Interviewer: How does an antibody grip a surface where hydrophobic side chains lie among charges of both signs? That is the problem posed by this site on a YcfA family protein.

The target is: MKKISPTDWKTQVRIFEKAGCTFIRQSGDHLIFHHPSAKRAVVIPRYDEVPVTIILNNMKTIGMTREDYLRQIHE

The starting antibody Fv is: VH: QVQLQESGPGLVKPSQTLSLTCSFSGFSLSSNYYGLGWIRQPSGKGLEWLAHIHWDDDKNYNPSLKSRLTISKDTSKNQVSLKITSVTAADTAVYFCAHSYTPNNPYRYWGQGTLVTVSS VL: DIQMTQSTSSLSASVGDRVTITCRASQSIGIVLNWYQQKPGKAVKLLIYYAEIDFSGVPSRFSGSGSGTDYTLTISSLQQEDFATYFCQQSLSSPTTFGQGTKLEIK

Folding the sequences together gives this model.
Amino acid sequence: MKKISPTDWKTQVRIFEKAGCTFIRQSGDHLIFHHPSAKRAVVIPRYDEVPVTIILNNMKTIGMTREDYLRQIHE
Amino acid sequence: QVQLQESGPGLVKPSQTLSLTCSFSGFSLSSNYYGLGWIRQPSGKGLEWLAHIHWDDDKNYNPSLKSRLTISKDTSKNQVSLKITSVTAADTAVYFCAHSYTPNNPYRYWGQGTLVTVSS
Amino acid sequence: DIQMTQSTSSLSASVGDRVTITCRASQSIGIVLNWYQQKPGKAVKLLIYYAEIDFSGVPSRFSGSGSGTDYTLTISSLQQEDFATYFCQQSLSSPTTFGQGTKLEIK
């Protein structure tokens, strides 16, 4: 069974945008997104390697399952 | 693969209603976070966004044209339609349909366009 | 409405050249700037979105940069198939708006 691994920030933007996030603003190195289902913003730092902890927090924020995430990362 | 194809009347007389259809495959407007928009380009000019319809039937129109535009979808046929009422020569353009997840996201896949000429 | 300006309407270049195309927004749009390639009679192709993210299948010679109001598209080594018209688009604010285009022609 595949594990969730770090990705670059561009991969994170692609995944979360496809899941319904829309860009609000940039704050320093952080990209701020809105999702209609979320009480909090989705935040993606512009890192070459986005840590899994950030990925998992953003998935939780929008209610994205591990299965849905892994499906999208493999297209 | 995502594919889109516009169809239209080719020639329309002034004051009539222009009807356009976008037929698509490789995605479904019954799936979450998918949408389709219409963009036009008059000869030798830039691109003008017209309208967008989302999977949940949310609709957005260019305010400058809103009173004349109606966008709709037929999910069972994988089609989106645009109607433009009371056409004039200014509506002569190539009309494109394009796929996007939301109105403010990039248009990722486009059709080849269909020319519509408004002439007596 | 946010106006997008491409100050150069036409560029001439040779195969192998490094080409830079610019785009300016009338107000800040952050990174919400997209680049498209258009050839006559063909579907428009998305190249770059959110200023610098390459779309699937786009050759690595295409890159984007910029933030705020000033943006560039760079083709690092021009190929024969790259002769086309290039448009920028802001997709931050409705209505989404496009630049007037920059036609890239063979020298």

Designer: It has to cover the greasy parts without stranding a charge away from water. Every structure and binding outcome here is a computed prediction, with nothing measured. Numbering runs sequentially along each chain. HC and LC mark the antibody's heavy and light chains, and all other residues are the target's.

Interviewer: What happens with LC Ile53 to Leu?

Designer: The isoleucine nestles against Trp9, Lys10, Val13 and Arg14 on a target helix. Leucine is predicted to be damaging, so the start remains the incumbent, our best design so far. No reliable pose emerges, but since the two are isomers, shape probably matters here.

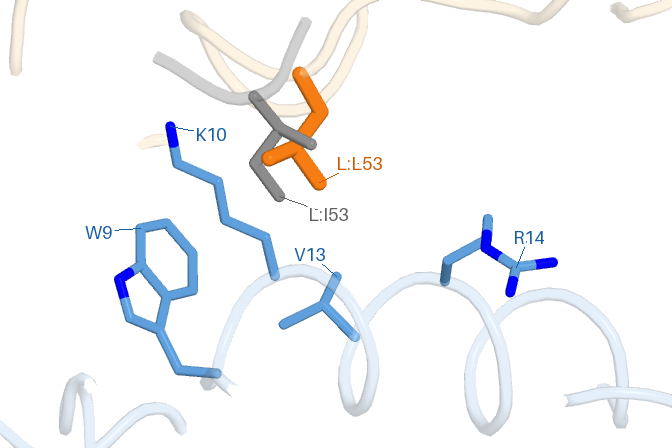
LC Ile53 to Leu beside Trp9, Lys10, Val13 and Arg14, with the old side chain gray, the new one orange and target residues blue. Each close-up shows one of several predicted models, with close polar atoms joined by dashes; only those that persist from model to model count as bonds in the text.

Interviewer: And LC Glu52 to Ile?

Designer: The glutamate rests on Trp9, forms a salt bridge with Arg46 and has a backbone hydrogen bond to Lys10. This candidate is less likely to bind, by the model. Its placement is uncertain, though isoleucine may offer too little in exchange for the charge pair.

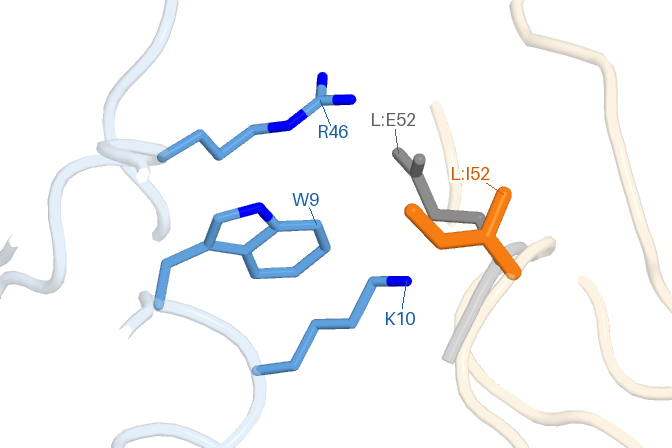
LC Glu52 to Ile, with Trp9, Lys10 and Arg46.

Interviewer: What about LC Ile53 to Glu together with LC Asp54 to Tyr?

Designer: The isoleucine covers the helix, while the aspartate holds Arg14 through a salt bridge and a backbone hydrogen bond. The predicted loss is large, with no dependable pose. Giving up either hydrophobic packing or the charge pair could be responsible, and this candidate cannot separate them.

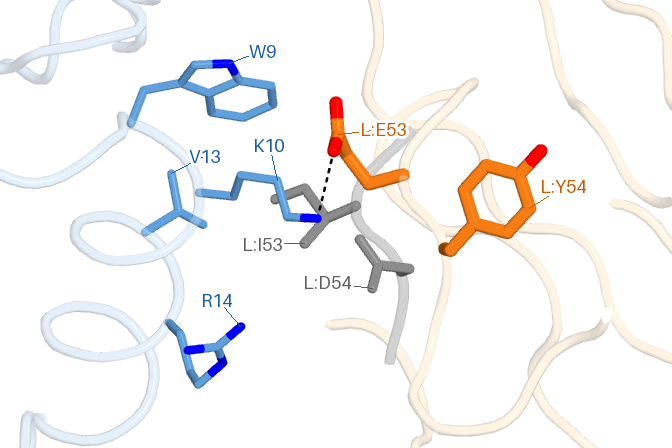
LC Ile53 to Glu and LC Asp54 to Tyr, near Trp9, Lys10, Val13 and Arg14.

Interviewer: Suppose we take LC Glu52 to Phe?

Designer: That again removes the partner of Arg46. It is predicted to be tolerated, about level with the incumbent, which stays. Phenylalanine keeps the Trp9 contact and the backbone bond to Lys10, so aromatic packing may offset the missing salt bridge. Elsewhere, HC Tyr33 trades Ala19 for His35, and HC Tyr101 leaves Lys18.

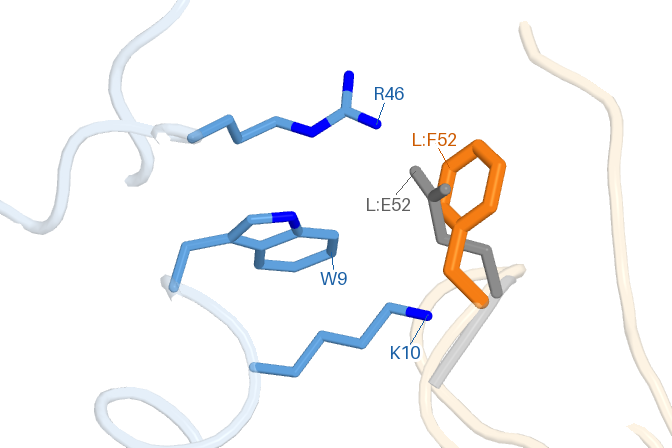
LC Glu52 to Phe, with Trp9, Lys10 and Arg46.

Interviewer: How does LC Tyr50 to Thr fare?

Designer: The tyrosine lies against Val13, Glu17 and Phe33 and hydrogen-bonds to Glu17. Threonine is predicted to be very damaging. The complex is unresolved, but such a short side chain presumably cannot fill the ring's space or carry its hydroxyl as far.

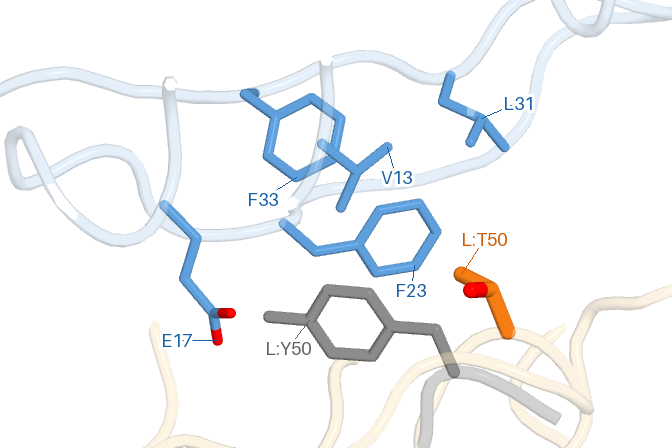
LC Tyr50 to Thr, among Val13, Glu17, Phe23 and Phe33.

Interviewer: And LC Tyr50 to Lys?

Designer: The same ring and its bond to Glu17 are at stake. This is a predicted loss, milder than with threonine. Lysine might recover something through its length and attraction to Glu17, though there is no trustworthy pose to show it.

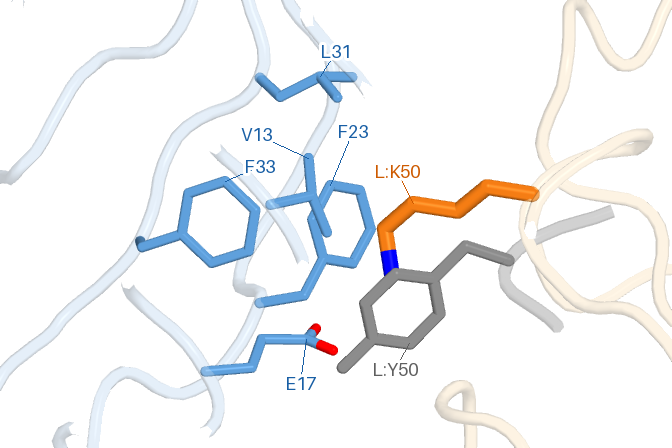
LC Tyr50 to Lys, among Val13, Glu17, Phe23 and Phe33.

Interviewer: What of LC Glu52 to Lys?

Designer: Here the acid paired with Arg46 becomes a base. The model makes this candidate far less likely to bind and cannot place it securely. Repulsion from Arg46 would explain why it fares worse than either neutral replacement.

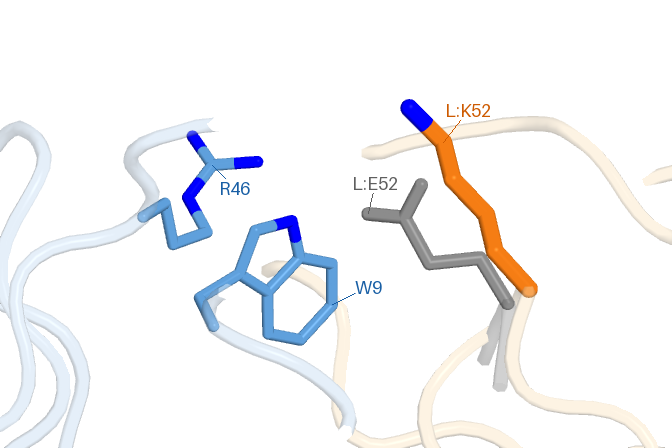
LC Glu52 to Lys, beside Trp9 and Arg46.

Interviewer: On the heavy chain, what does HC Tyr101 to Phe do?

Designer: This CDR-H3 tyrosine leans on Lys18. The change is predicted to be tolerated, without displacing the incumbent. The ring now meets Thr22, HC Tyr33 reaches Pro36, and LC Ile31 adds contacts with Gln26 and Arg46. The hydroxyl appears dispensable.

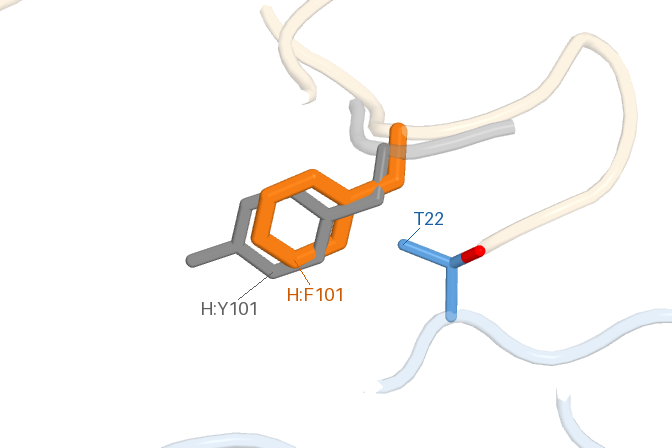
HC Tyr101 to Phe near Thr22, with the old binder laid onto the new pose.

Interviewer: And LC Ile31 to Tyr?

Designer: That CDR-L1 isoleucine touches the target's Leu31, on a strand. Tyrosine brings a large predicted loss and no settled pose. The ring may simply be too bulky for the space.

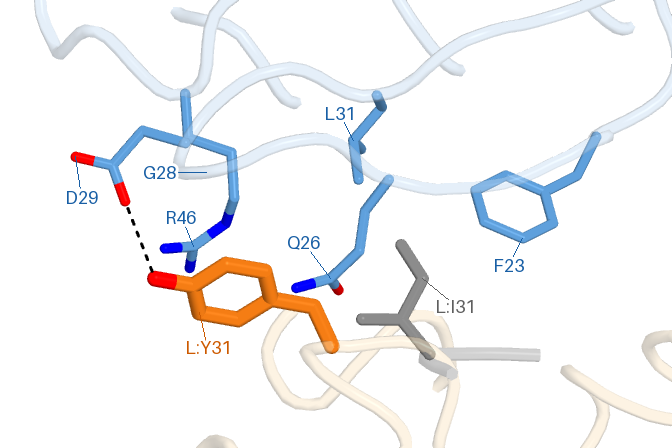
LC Ile31 to Tyr, with the target's Phe23, Gln26, Leu31 and Arg46.

Interviewer: What about pairing LC Tyr49 to Asp with LC Glu52 to Asp?

Designer: The framework tyrosine only grazes Arg14 and Glu17, while the glutamate bridges to Arg46. Together the changes are predicted to be severely damaging, and the arrangement is uncertain. A new acid might repel Glu17, or a shorter one might miss Arg46, but neither can be singled out.

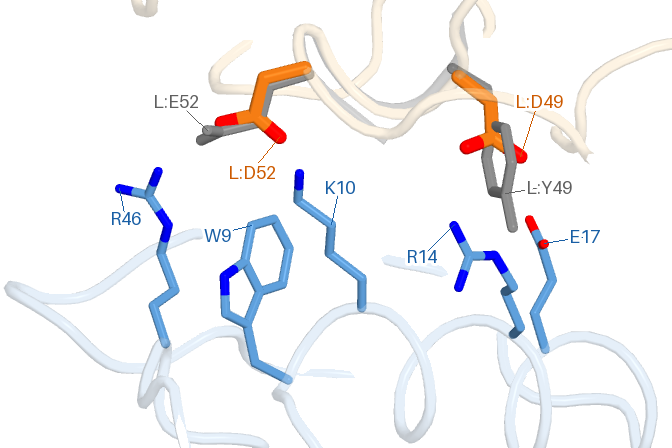
LC Tyr49 to Asp and LC Glu52 to Asp, laid onto the earlier pose near Trp9, Arg14, Glu17 and Arg46.

Interviewer: And LC Val32 to Asn with LC Pro95 to Ser?

Designer: The valine sits against Phe23, and the proline has no consistent target contact. The pair is predicted to be advantageous and becomes the incumbent. The pose shifts, leaving the asparagine just brushing Phe23. LC Ile31 gains packing and a backbone hydrogen bond with Gln26, and HC Tyr33 swaps Ala19 for Pro36. HC Tyr101 leaves Lys18, and LC Glu52 loses its bond to Lys10. The reseating may be what helps, but neither change can take the credit alone.

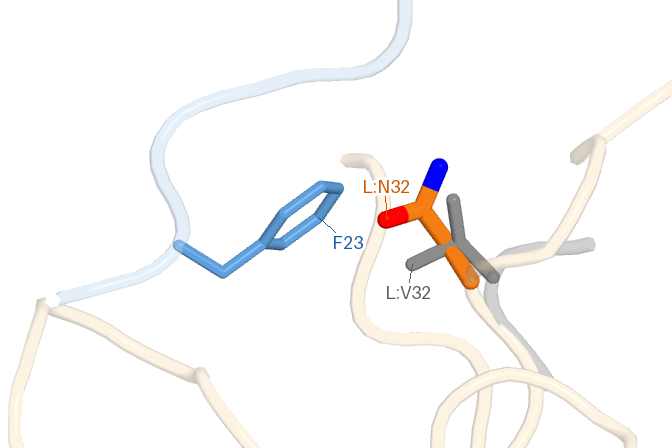
LC Val32 to Asn beside Phe23, with the old binder laid onto the new pose.

Interviewer: From there, what does LC Ile53 to Trp give?

Designer: The isoleucine still fits against Trp9, Lys10, Val13 and Arg14. Tryptophan gives a large predicted loss, with no convincing pose. Its broad ring probably cannot fit against the helix.

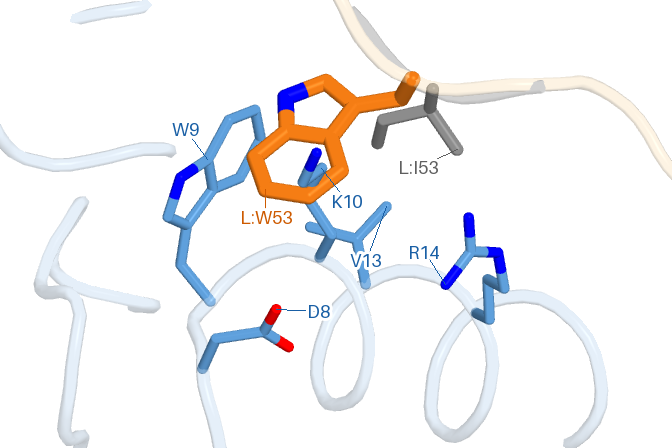
LC Ile53 to Trp, laid onto the earlier pose by Trp9, Lys10, Val13 and Arg14.

Interviewer: How about LC Ile31 to Val?

Designer: In the incumbent, this isoleucine contacts the target's Phe23, Gln26, Leu31 and Arg46. With valine the antibody is more likely to bind, by the model, and the change is kept. Valine gives up Phe23 but retains the rest, including the backbone bond to Gln26. Considering tyrosine's result too, a compact side chain seems to suit this spot.

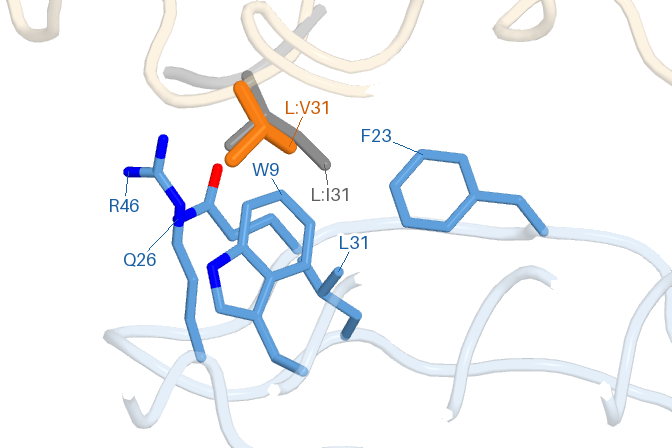
LC Ile31 to Val, with the target's Phe23, Gln26, Leu31 and Arg46.

Interviewer: And LC Tyr49 to Phe?

Designer: By now this tyrosine hydrogen-bonds to Glu17. The change is predicted to be very damaging. Phenylalanine only skims Val13 and Glu17, which suggests the hydroxyl matters, whether through that bond or by keeping the acid's surroundings polar.

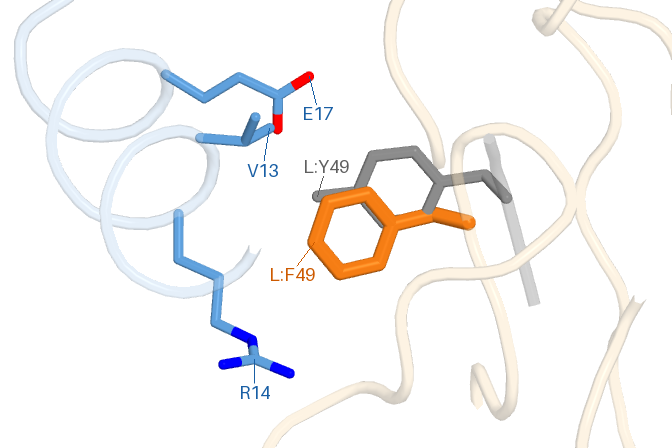
LC Tyr49 to Phe, near Val13, Arg14 and Glu17.

Interviewer: What follows from HC Asn104 to Val?

Designer: The asparagine makes only glancing contact with Phe23 and Ile24. Valine is a predicted loss. It finds no lasting contact, HC Asn105 loses its hydrogen bond to the Phe23 backbone, and HC Tyr33 leaves Pro36. The asparagine may support the loop's shape.

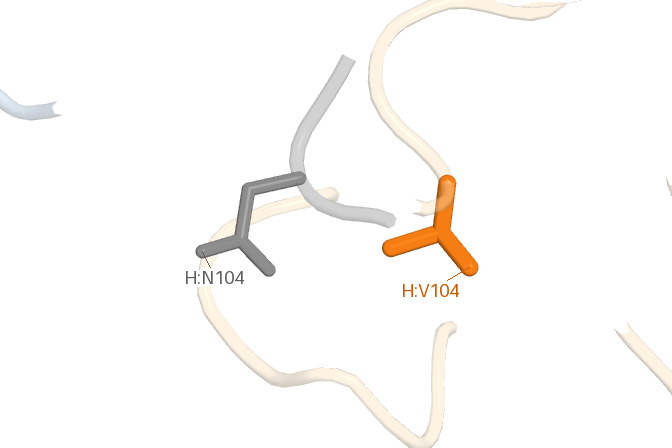
HC Asn104 to Val, with the old binder laid onto the new pose and no target residue close enough to draw.

Interviewer: And HC Asp58 to Ser?

Designer: This CDR-H2 aspartate has no regular contact with the target. Serine is predicted to be advantageous and joins the incumbent. It makes no steady contact either, so the contacts do not explain the result.

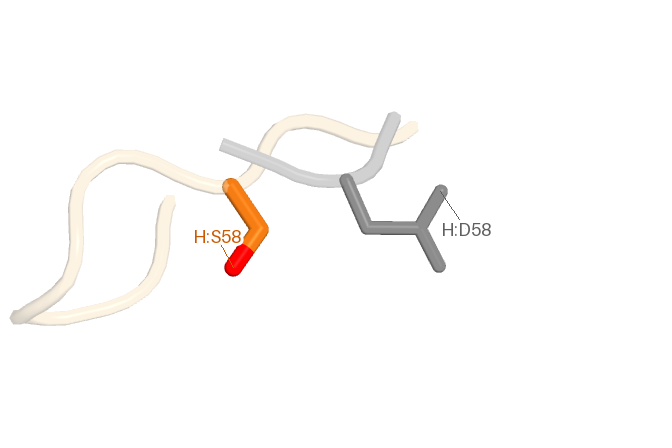
HC Asp58 to Ser, with no target residue near enough to show.

Interviewer: What about LC Ile53 to Tyr?

Designer: The isoleucine retains its helix contacts, from Trp9 to Arg14. This candidate is much less likely to bind, by the model, and its pose is undetermined. As with tryptophan, aromatic bulk is the likely trouble.

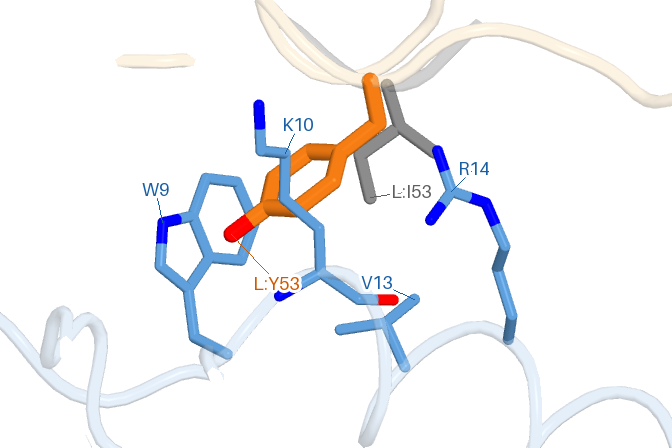
LC Ile53 to Tyr, laid onto the earlier pose by Trp9, Lys10, Val13 and Arg14.

Interviewer: And HC Tyr101 to Arg?

Designer: The tyrosine now rests on Thr22. Arginine is a predicted gain and is carried forward. It keeps that packing and hydrogen-bonds to Thr22 and the Gly20 backbone, while HC Tyr33 also meets Thr22. Its reach and hydrogen-bond donors probably suit this polar patch. LC Tyr49 loses its bond to Glu17, so that bond alone may not explain the predicted loss with phenylalanine there.

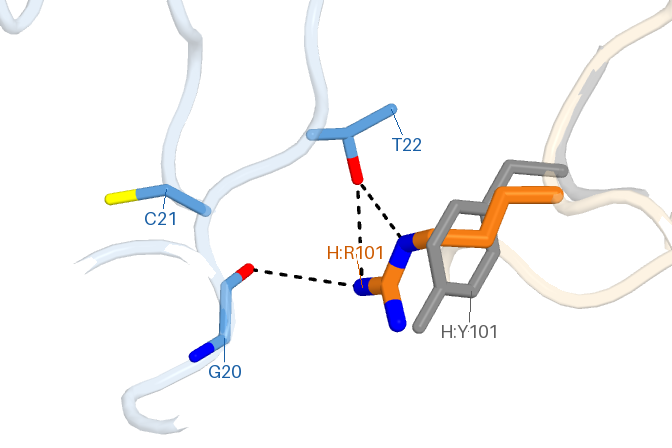
HC Tyr101 to Arg, with Gly20, Cys21 and Thr22.

Interviewer: Which design comes out best overall?

Designer: That one, which is far more likely to bind than the start, by the model, and has a confidently predicted interface. It combines HC Asp58 to Ser, HC Tyr101 to Arg, LC Ile31 to Val, LC Val32 to Asn and LC Pro95 to Ser.

Its sequence is: VH: QVQLQESGPGLVKPSQTLSLTCSFSGFSLSSNYYGLGWIRQPSGKGLEWLAHIHWDDSKNYNPSLKSRLTISKDTSKNQVSLKITSVTAADTAVYFCAHSRTPNNPYRYWGQGTLVTVSS VL: DIQMTQSTSSLSASVGDRVTITCRASQSIGVNLNWYQQKPGKAVKLLIYYAEIDFSGVPSRFSGSGSGTDYTLTISSLQQEDFATYFCQQSLSSSTTFGQGTKLEIK

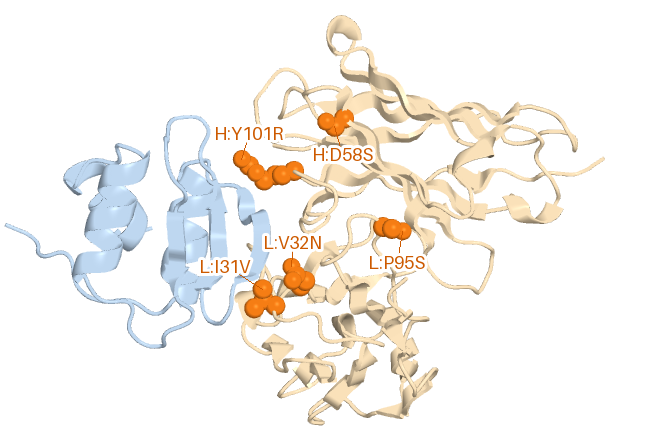
The whole final complex, with the target pale blue, the binder pale orange and side chains that differ from the start as orange spheres.

Interviewer: So what does this target want from a binder?

Designer: Around the helix, the predictions favor closely fitted packing bordered by matched charges. That means isoleucine at LC 53 and tyrosines at LC 49 and LC 50, with LC Asp54 facing Arg14 and HC Arg108 facing Glu17. At LC 52, glutamate pairs with Arg46, though phenylalanine against Trp9 does about as well.

Along the strands and loops, they favor a small valine at LC 31, HC Tyr33 against Thr22 and Pro36, and hydrogen bonds to the target's backbone from HC Arg101 and HC Asn105, with HC Asn104 kept alongside. They disfavor large rings at LC 31 or LC 53, even leucine at LC 53, a positive charge at LC 52, and replacing either tyrosine beside Glu17.